# Substitutions in a minibinder against a DUF3291 protein

The target, a DUF3291 domain-containing protein from Microbacteriaceae: MPGSPWTSVLELDPGHEYVVMATRFTVQSRRRLLGIMASTQQLWQSLPTTAGLAGHQFAVAPVRGTLSTLTAWRDRPSLDAFVRGPLHASLATDTRPLMQASRFVDWVTLGSDLPPTWRGADDRLDAA

The starting binder, 81 residues long: MSEEEQKKFEELKKKVKERLKKEGSSVSDRSTNNLLIFAKMLKEAGYTAEEFLYLRKLLSDDPDYRELFDKFKDDFEEFWK

In silico complex, binder last:
């Protein structure tokens, strides 16, 4: 599935344990994907200033109506603060009625193993 | 996204919005922004201009997206160059 290159926000510490979160959204219709992508882009514009974010990436399959995201976080409190934050909460409220399905998963990995791969992320999403 | 790619996107956005305003188009700001961001994200994801323009067929029930694709086909192709 085609996707953006990894965007690095923080210099990675190879020995540090980062939290990676992967999401996969499948929309009810393809025009709904456009709205979801625009809302997600608005969130992504704030990511470089988001506390604890180390990097991010997306992948999109417009014919299937799917958008997938990857984020890497310095620690779990940073990820939790983002998920509970007003921008993410607003996005979730606005996009939930437009989804056919959504999945998410997180795991810990060393900085030496970042950026994550889509194969590894998809395997985890499929098992969730 | 490089600084150069961001400048190309802003030029495209400005040109599209100015032309729609000048012509008094009924296309909504929401549809315009959605398609522009979609083009930017698909280009960033490595899709070709031809693959992007093909999506007109999947979105053709929406008159706003139909008008945007038809009116700005050449501008989208230029954005990919």
């Amino acid at each position: 599935m085609p996707g953006s290159p990894w965007t690095s926000v923080l210099e990675l510490d190879p020995g540090h344990e980062y939290v990676v979160m992967a999401t996969r959204f499948t929309v009810q219709s393809r025009r709904r994907l456009l709205g979801i992508m625009a809302s997600t882009q608005q969130l992504w514009q704030s990511l470089p200033t988001t506390a604890g974010l180390a990097g991010h990436q997306f992948a999109v399959a417009p014919v299937r109506g799917t958008l997938s995201t990857l984020t890497a976080w310095r620690d779990r409190p940073s990820l939790d603060a983002f998920v509970r934050g007003p921008l993410h909460a607003s996005l979730a409220t606005d996009t939930r009625p437009l989804m056919q399905a959504s999945r998410f998963v997180d795991w810990v990995t060393l900085g030496s193993d970042l950026p994550p791969t889509w194969r590894g992320a998809d395997d985890r999403l499929d098992a969730a | 996204m490089s600084e150069e790619e961001q400048k190309k996107f802003e030029e495209l956005k400005k040109k599209v919005k100015e032309r729609l305003k000048k012509e008094g188009s009924s296309v909504s700001d929401r549809s315009t922004n959605n398609l522009l961001i979609f083009a930017k994200m698909l280009k960033e994801a490595g899709y070709t201009a031809e693959e992007f323009l093909y999506l007109r067929k999947l979105l053709s029930d929406d008159p706003d997206y139909r008008e945007l694709f038809d009116k700005f086909k050449d501008d989208f192709e230029e954005f990919w160059k």

The target site combined a helical stretch (R30, R31, L33, L34, G35, M37, A38, Q41), strand residues F58, V60 and A61, the P62/V63 loop, and the N-terminal P2 to P5. The binder met it mainly with helix 2, the following loop and helix 3.

All structures here were computed, and every binding outcome was judged from those models, not measured. Each round was compared with the baseline, the best design up to that point.

## Round 1: N34Y

Carrying N34Y, the binder was predicted to bind better than the start. On helix 2, N34 had touched only target L34, whereas Y34 also reached G35 and A38. Those small residues probably left room for a flat ring to lie against the target helix. This became the baseline.

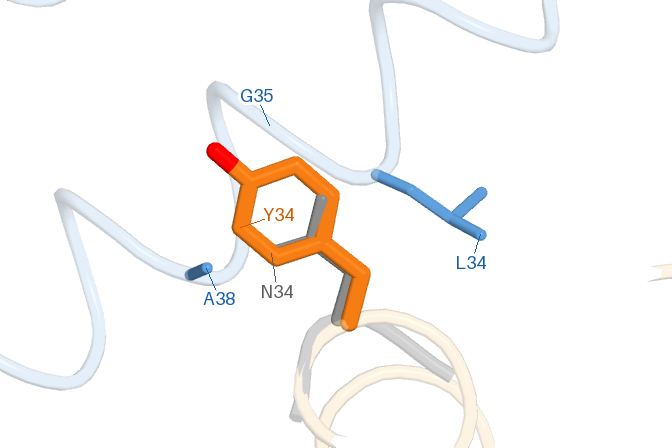
N34Y beside target L34, G35 and A38, with the old side chain gray, the new one orange and target residues blue. Dashes in these pictures mark polar contacts in a single prediction; some don't hold up in repeat predictions, and the text doesn't count them.

## Round 2: L58Y/E77K

L58Y/E77K made no appreciable difference to predicted binding. Binder Y58, on helix 3, packed against target R30 and V63 just as leucine had, and position 77 on helix 4 had no consistent contact either way. The baseline stayed.

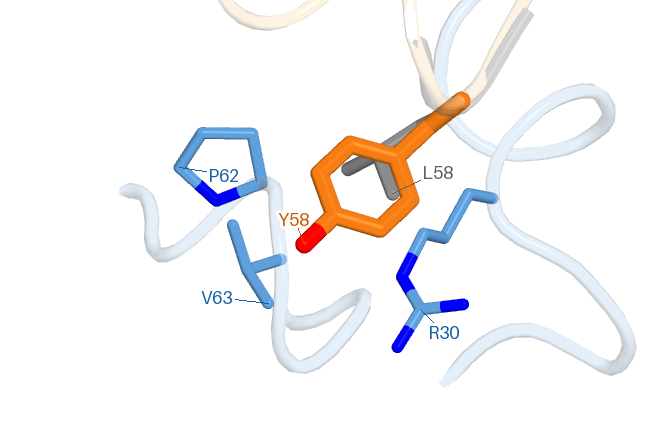
L58Y with target R30, P62 and V63.

## Round 3: L35M/K40F

What L35M/K40F did to modelled binding was weaken it. On helix 2, F40 packed against target Q41, which lysine had only grazed, but M35 lost leucine's faint contact with target L34. Binder L42 also came off target V60, a loss that may have outweighed the new contact.

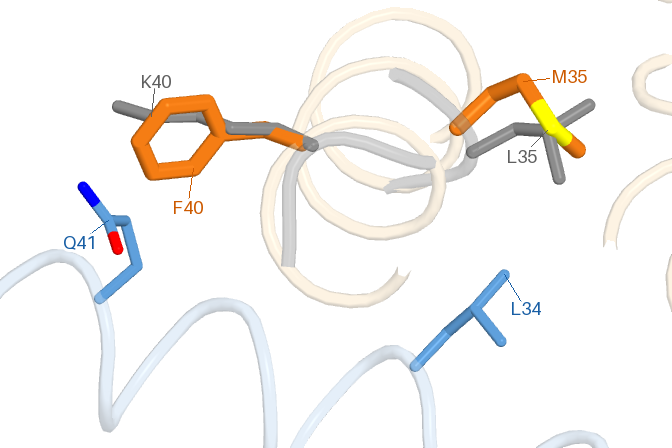
L35M/K40F with target L34 and Q41.

## Round 4: L35M/A45V

As a variant of the baseline, L35M/A45V was a weaker predicted binder. M35 only brushed target L34, like leucine. At the end of helix 2, V45 kept alanine's packing and backbone hydrogen bond with target G3 and added P2, S4 and F58. Branched valine may have suited the helix poorly, but L35M was not ruled out.

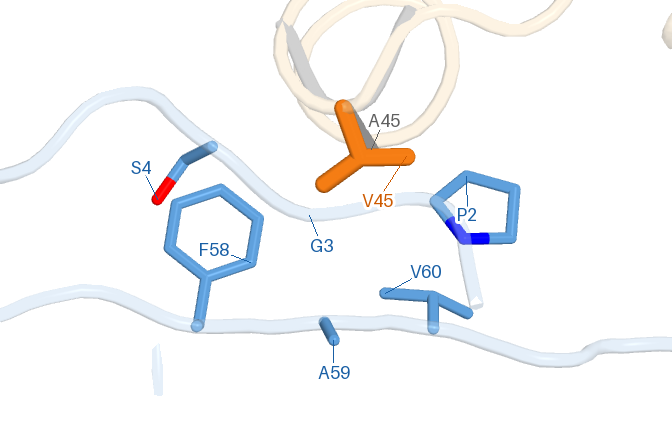
A45V with target P2, G3, S4 and F58.

## Round 5: I37M/Y47M

I'd call I37M/Y47M neutral for predicted binding. The binder docked differently, though. Its position 37 left target A38 and Q41 for S4 and F58. Loop residue Y47 had packed on target P2, V60 and P62 and hydrogen-bonded to the V60 backbone; M47 lay against R30, L34 and P62 instead. That said little about methionine in the original arrangement, and the baseline stayed.

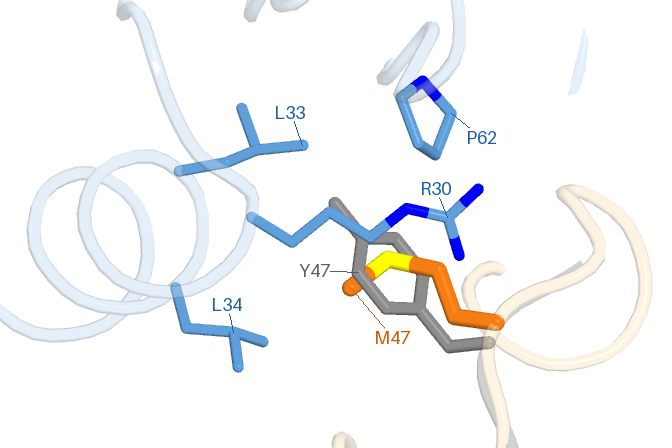
Y47M with target R30, L34 and P62, the old binder superimposed on the new pose.

## Round 6: M41L/Y65N

The binder with M41L/Y65N underperformed the baseline in the prediction. It also adopted another pose. M41 on helix 2 had contacted target M37 and F58, while L41 met P2, G3 and V60. On helix 4, Y65 had covered target R31 and L34, while N65 hydrogen-bonded to Q41. Losing either set of packing could have unsettled the original fit.

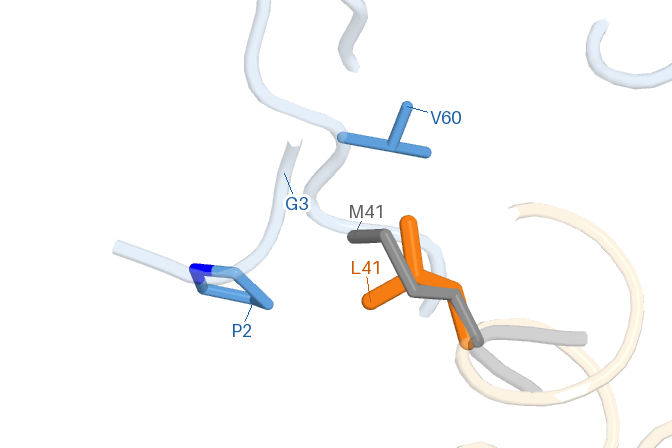
M41L with target P2, G3 and V60, the old binder superimposed on the new pose.

## Round 7: I37V/L42A

With I37V/L42A, predicted binding was severely impaired. No reliable pose emerged. On helix 2, I37 had rested on target A38 and Q41, and L42 on V60 and P62. Both substitutions shortened hydrophobic side chains, plausibly leaving gaps.

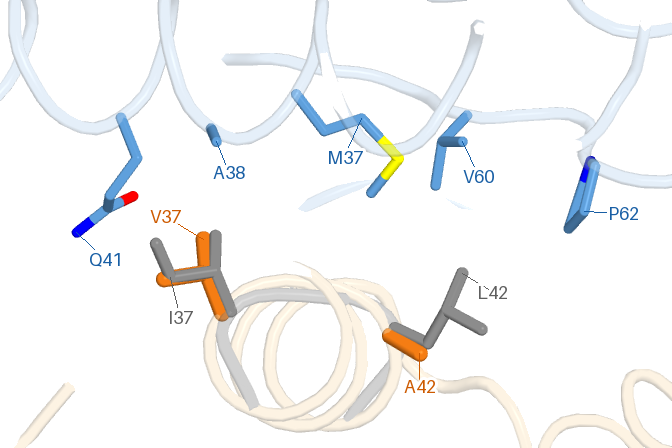
I37V/L42A placed on the earlier pose, near target A38, Q41, V60 and P62.

## Round 8: Y34L/E44N

Y34L/E44N made the binder bind far worse in the model. The pose shifted, taking binder position 34 from target L34, G35 and A38 over to Q41 and F58. On helix 2, N44 lost glutamate's contacts with target S4 and F58. Binder I37 also left target A38, and L55 left P62. Losing the ring may have contributed, though neither substitution was isolated.

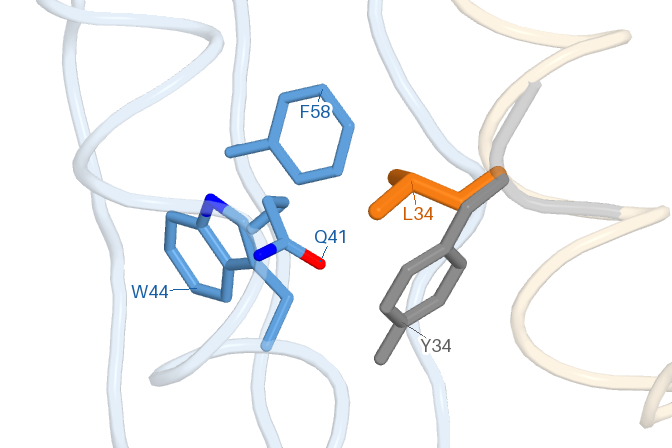
Y34L with target Q41, W44 and F58, the old binder superimposed on the new pose.

## Round 9: Y47T

Y47T sharply weakened predicted binding. Threonine retained target P62 but lost P2, V60 and the hydrogen bond to the V60 backbone. A new contact between binder F38 and target L33 did not compensate. Threonine has a hydroxyl too, but apparently lacked the reach to deliver it.

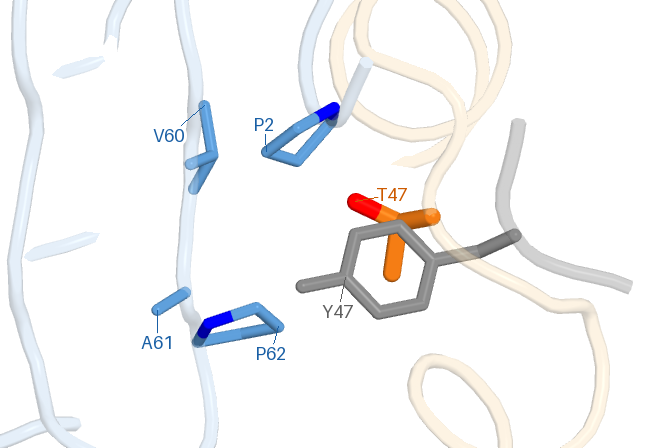
Y47T with target P2, V60 and P62.

## Round 10: Y47R/D61L

Y47R/D61L was expected to be a much weaker binder than the baseline. Its placement was uncertain. The pair removed both the Y47 ring and a salt bridge from binder loop residue D61 to target R31. A charged arginine probably suited the P2/V60/P62 patch badly, but the lost salt bridge could also have mattered.

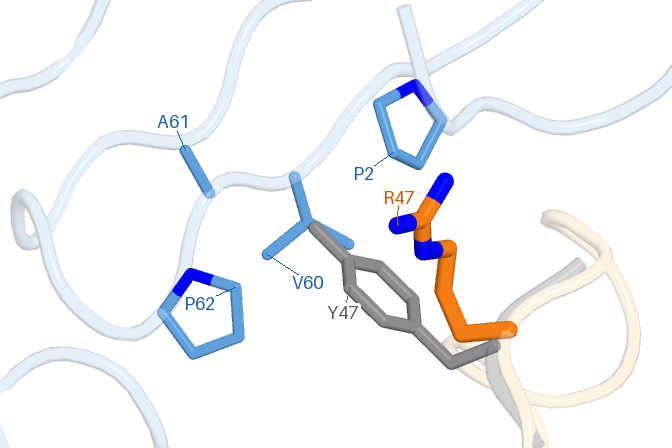
Y47R placed on the earlier pose, near target P2, V60 and P62.

## Round 11: L58M

I'd rate L58M a draw for predicted binding. Methionine kept target R30 and traded V63 for P62, suggesting that this position accepted different bulky side chains. The baseline stayed.

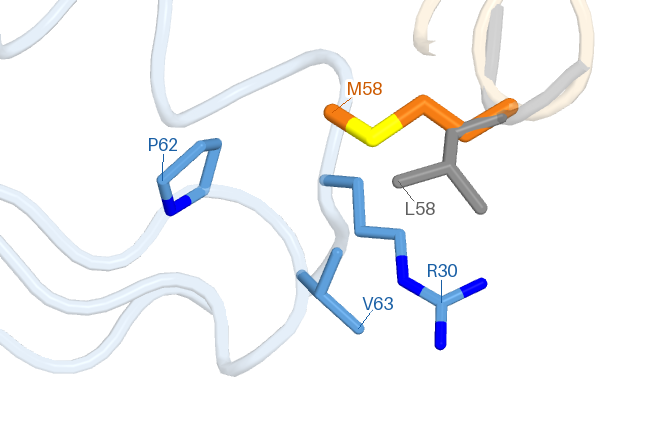
L58M with target R30, P62 and V63.

## Round 12: L42M

The binder with L42M fell far short of the baseline in predicted binding. Methionine held target P62 but lost V60. Since both side chains are hydrophobic and similar in size, leucine's branched shape probably mattered here.

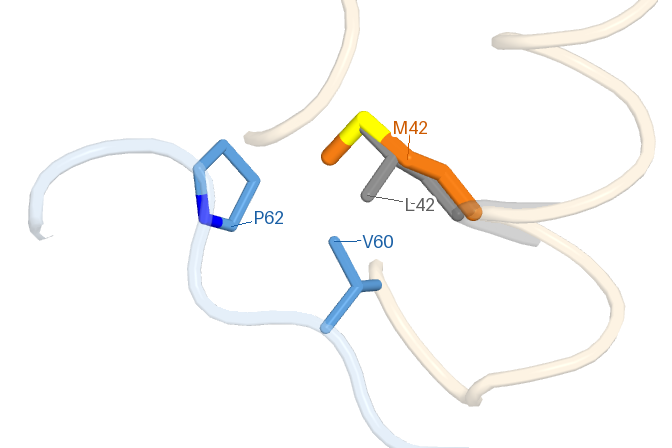
L42M with target V60 and P62.

## Round 13: Y34F

Carrying Y34F, the binder had poorer predicted binding. It docked differently, with F34 against target W44, Q45 and F58 instead of L34, G35 and A38. Only a hydroxyl had been removed, and it had no identified hydrogen bond to the target, so the contacts did not explain the preference for tyrosine.

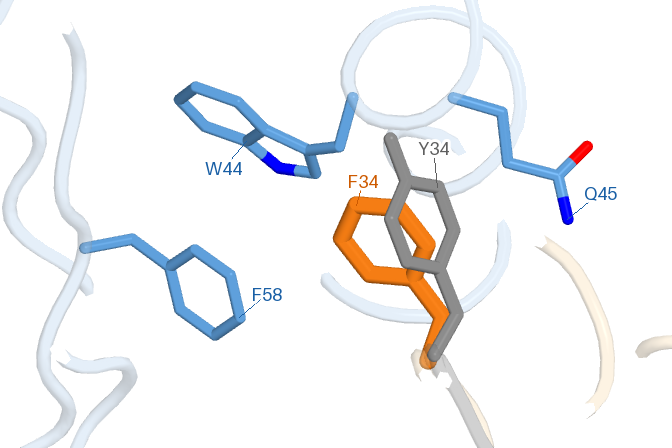
Y34F with target W44, Q45 and F58, the old binder superimposed on the new pose.

## Round 14: L42N/E44M

L42N/E44M made modelled binding much worse. The complex could not be placed with confidence. Binder L42 had packed on target V60 and P62, and E44 on S4 and F58. Polar asparagine seemed a poor match for valine and proline, although M44 may have shared the blame.

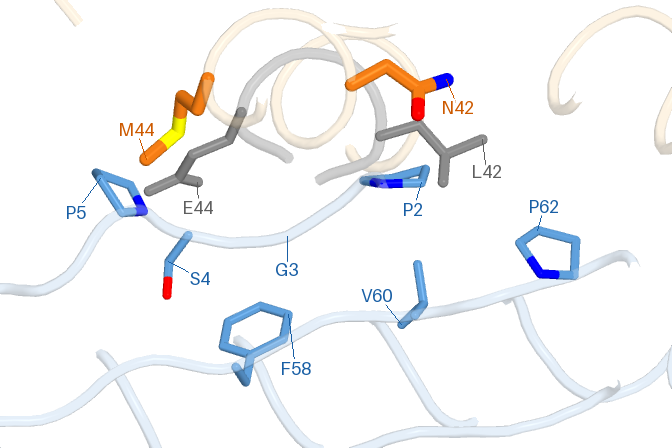
L42N/E44M with target S4, F58, V60 and P62.

## Round 15: E44Q/E77K

What E44Q/E77K did to predicted binding was strengthen it. Binder Q44 kept target F58 and lost S4, while K77 made no lasting contact, so the contacts did not account for the gain. Removing a negative charge beside an aromatic ring might have helped, but neither substitution was tested alone. Both joined the baseline.

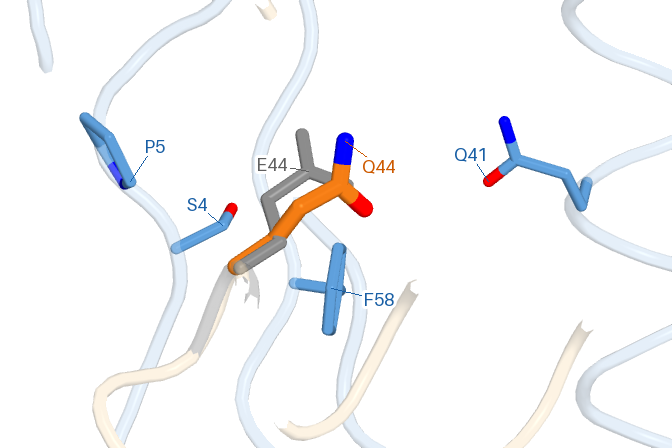
E44Q with target S4, Q41 and F58.

## Round 16: Y54D/L58Y

As a variant of that baseline, Y54D/L58Y was a stronger predicted binder. Position 54 on helix 3 had no stable target contact before or after, and Y58 kept leucine's partners, target R30 and V63. Aspartate might have complemented the target's arginines at a distance. L58Y had been part of a neutral pair in round 2, but the different background left the credit unresolved. Both were carried forward.

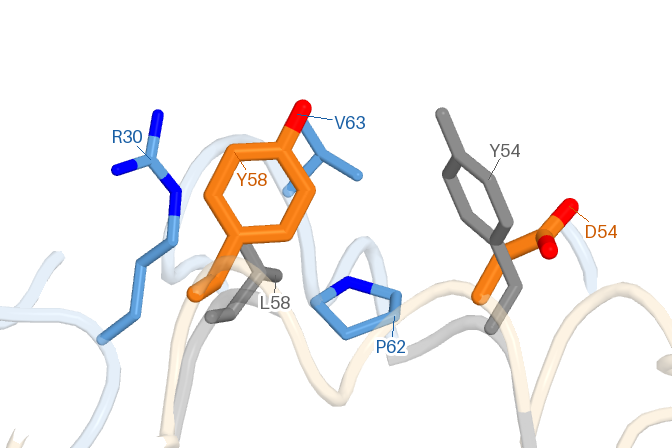
Y54D/L58Y with target R30, P62 and V63.

## Round 17: F38Y

I'd call F38Y a heavy loser for predicted binding. It yielded no trustworthy pose. On helix 2, F38 had sat among target L34, M37 and P62, where an added hydroxyl probably found neither space nor a polar partner.

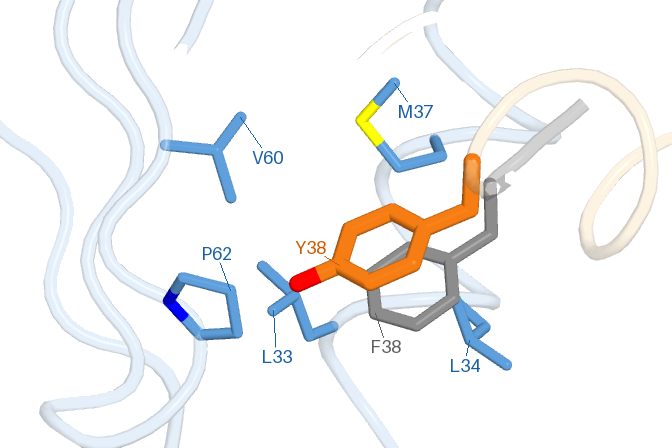
F38Y placed on the earlier pose, near target L34, M37 and P62.

## The final design

The best design came from round 16 and carried N34Y/E44Q/Y54D/L58Y/E77K. It was predicted to bind far better than the start, with a confidently modelled interface.

Its sequence: MSEEEQKKFEELKKKVKERLKKEGSSVSDRSTNYLLIFAKMLKQAGYTAEEFLDLRKYLSDDPDYRELFDKFKDDFKEFWK

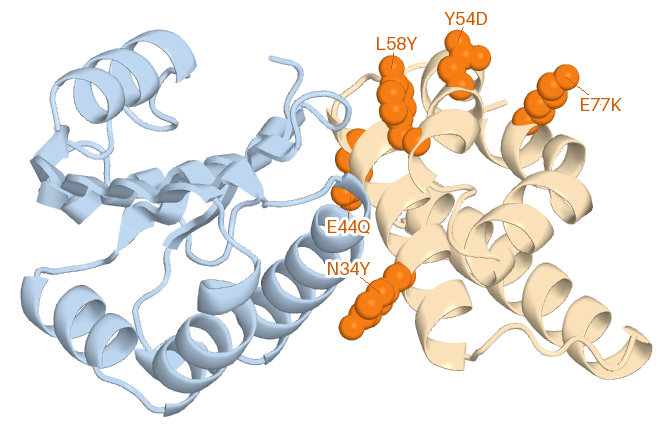
The final complex, with the target pale blue, the binder pale orange and side chains changed from the start as orange spheres.

## What this target wants

The predictions favored a closely fitted hydrophobic center: binder F38 against target L34, M37 and P62, L42 against V60 and P62, and Y47 spanning P2, V60 and P62 while hydrogen-bonding to the V60 backbone. They also favored Y34 along target L34, G35 and A38. Even the conservative substitutions F38Y, L42M and Y34F lowered predicted binding, as did shortening Y47 to threonine.

Around that center, the favored model kept binder I37 on target A38, M41 on M37 and F58, a small A45 at G3, L55 on P62, and L59 and Y65 on R31 and L34. Evidence for these was weaker, since they were changed only in pairs or not at all. Position 58 tolerated leucine, methionine or tyrosine beside target R30, and Q44, D54 and K77 were favored only as members of pairs.

The predictions argued against adding polarity to the center, trimming its side chains, or taking extra contacts as a sign of better binding.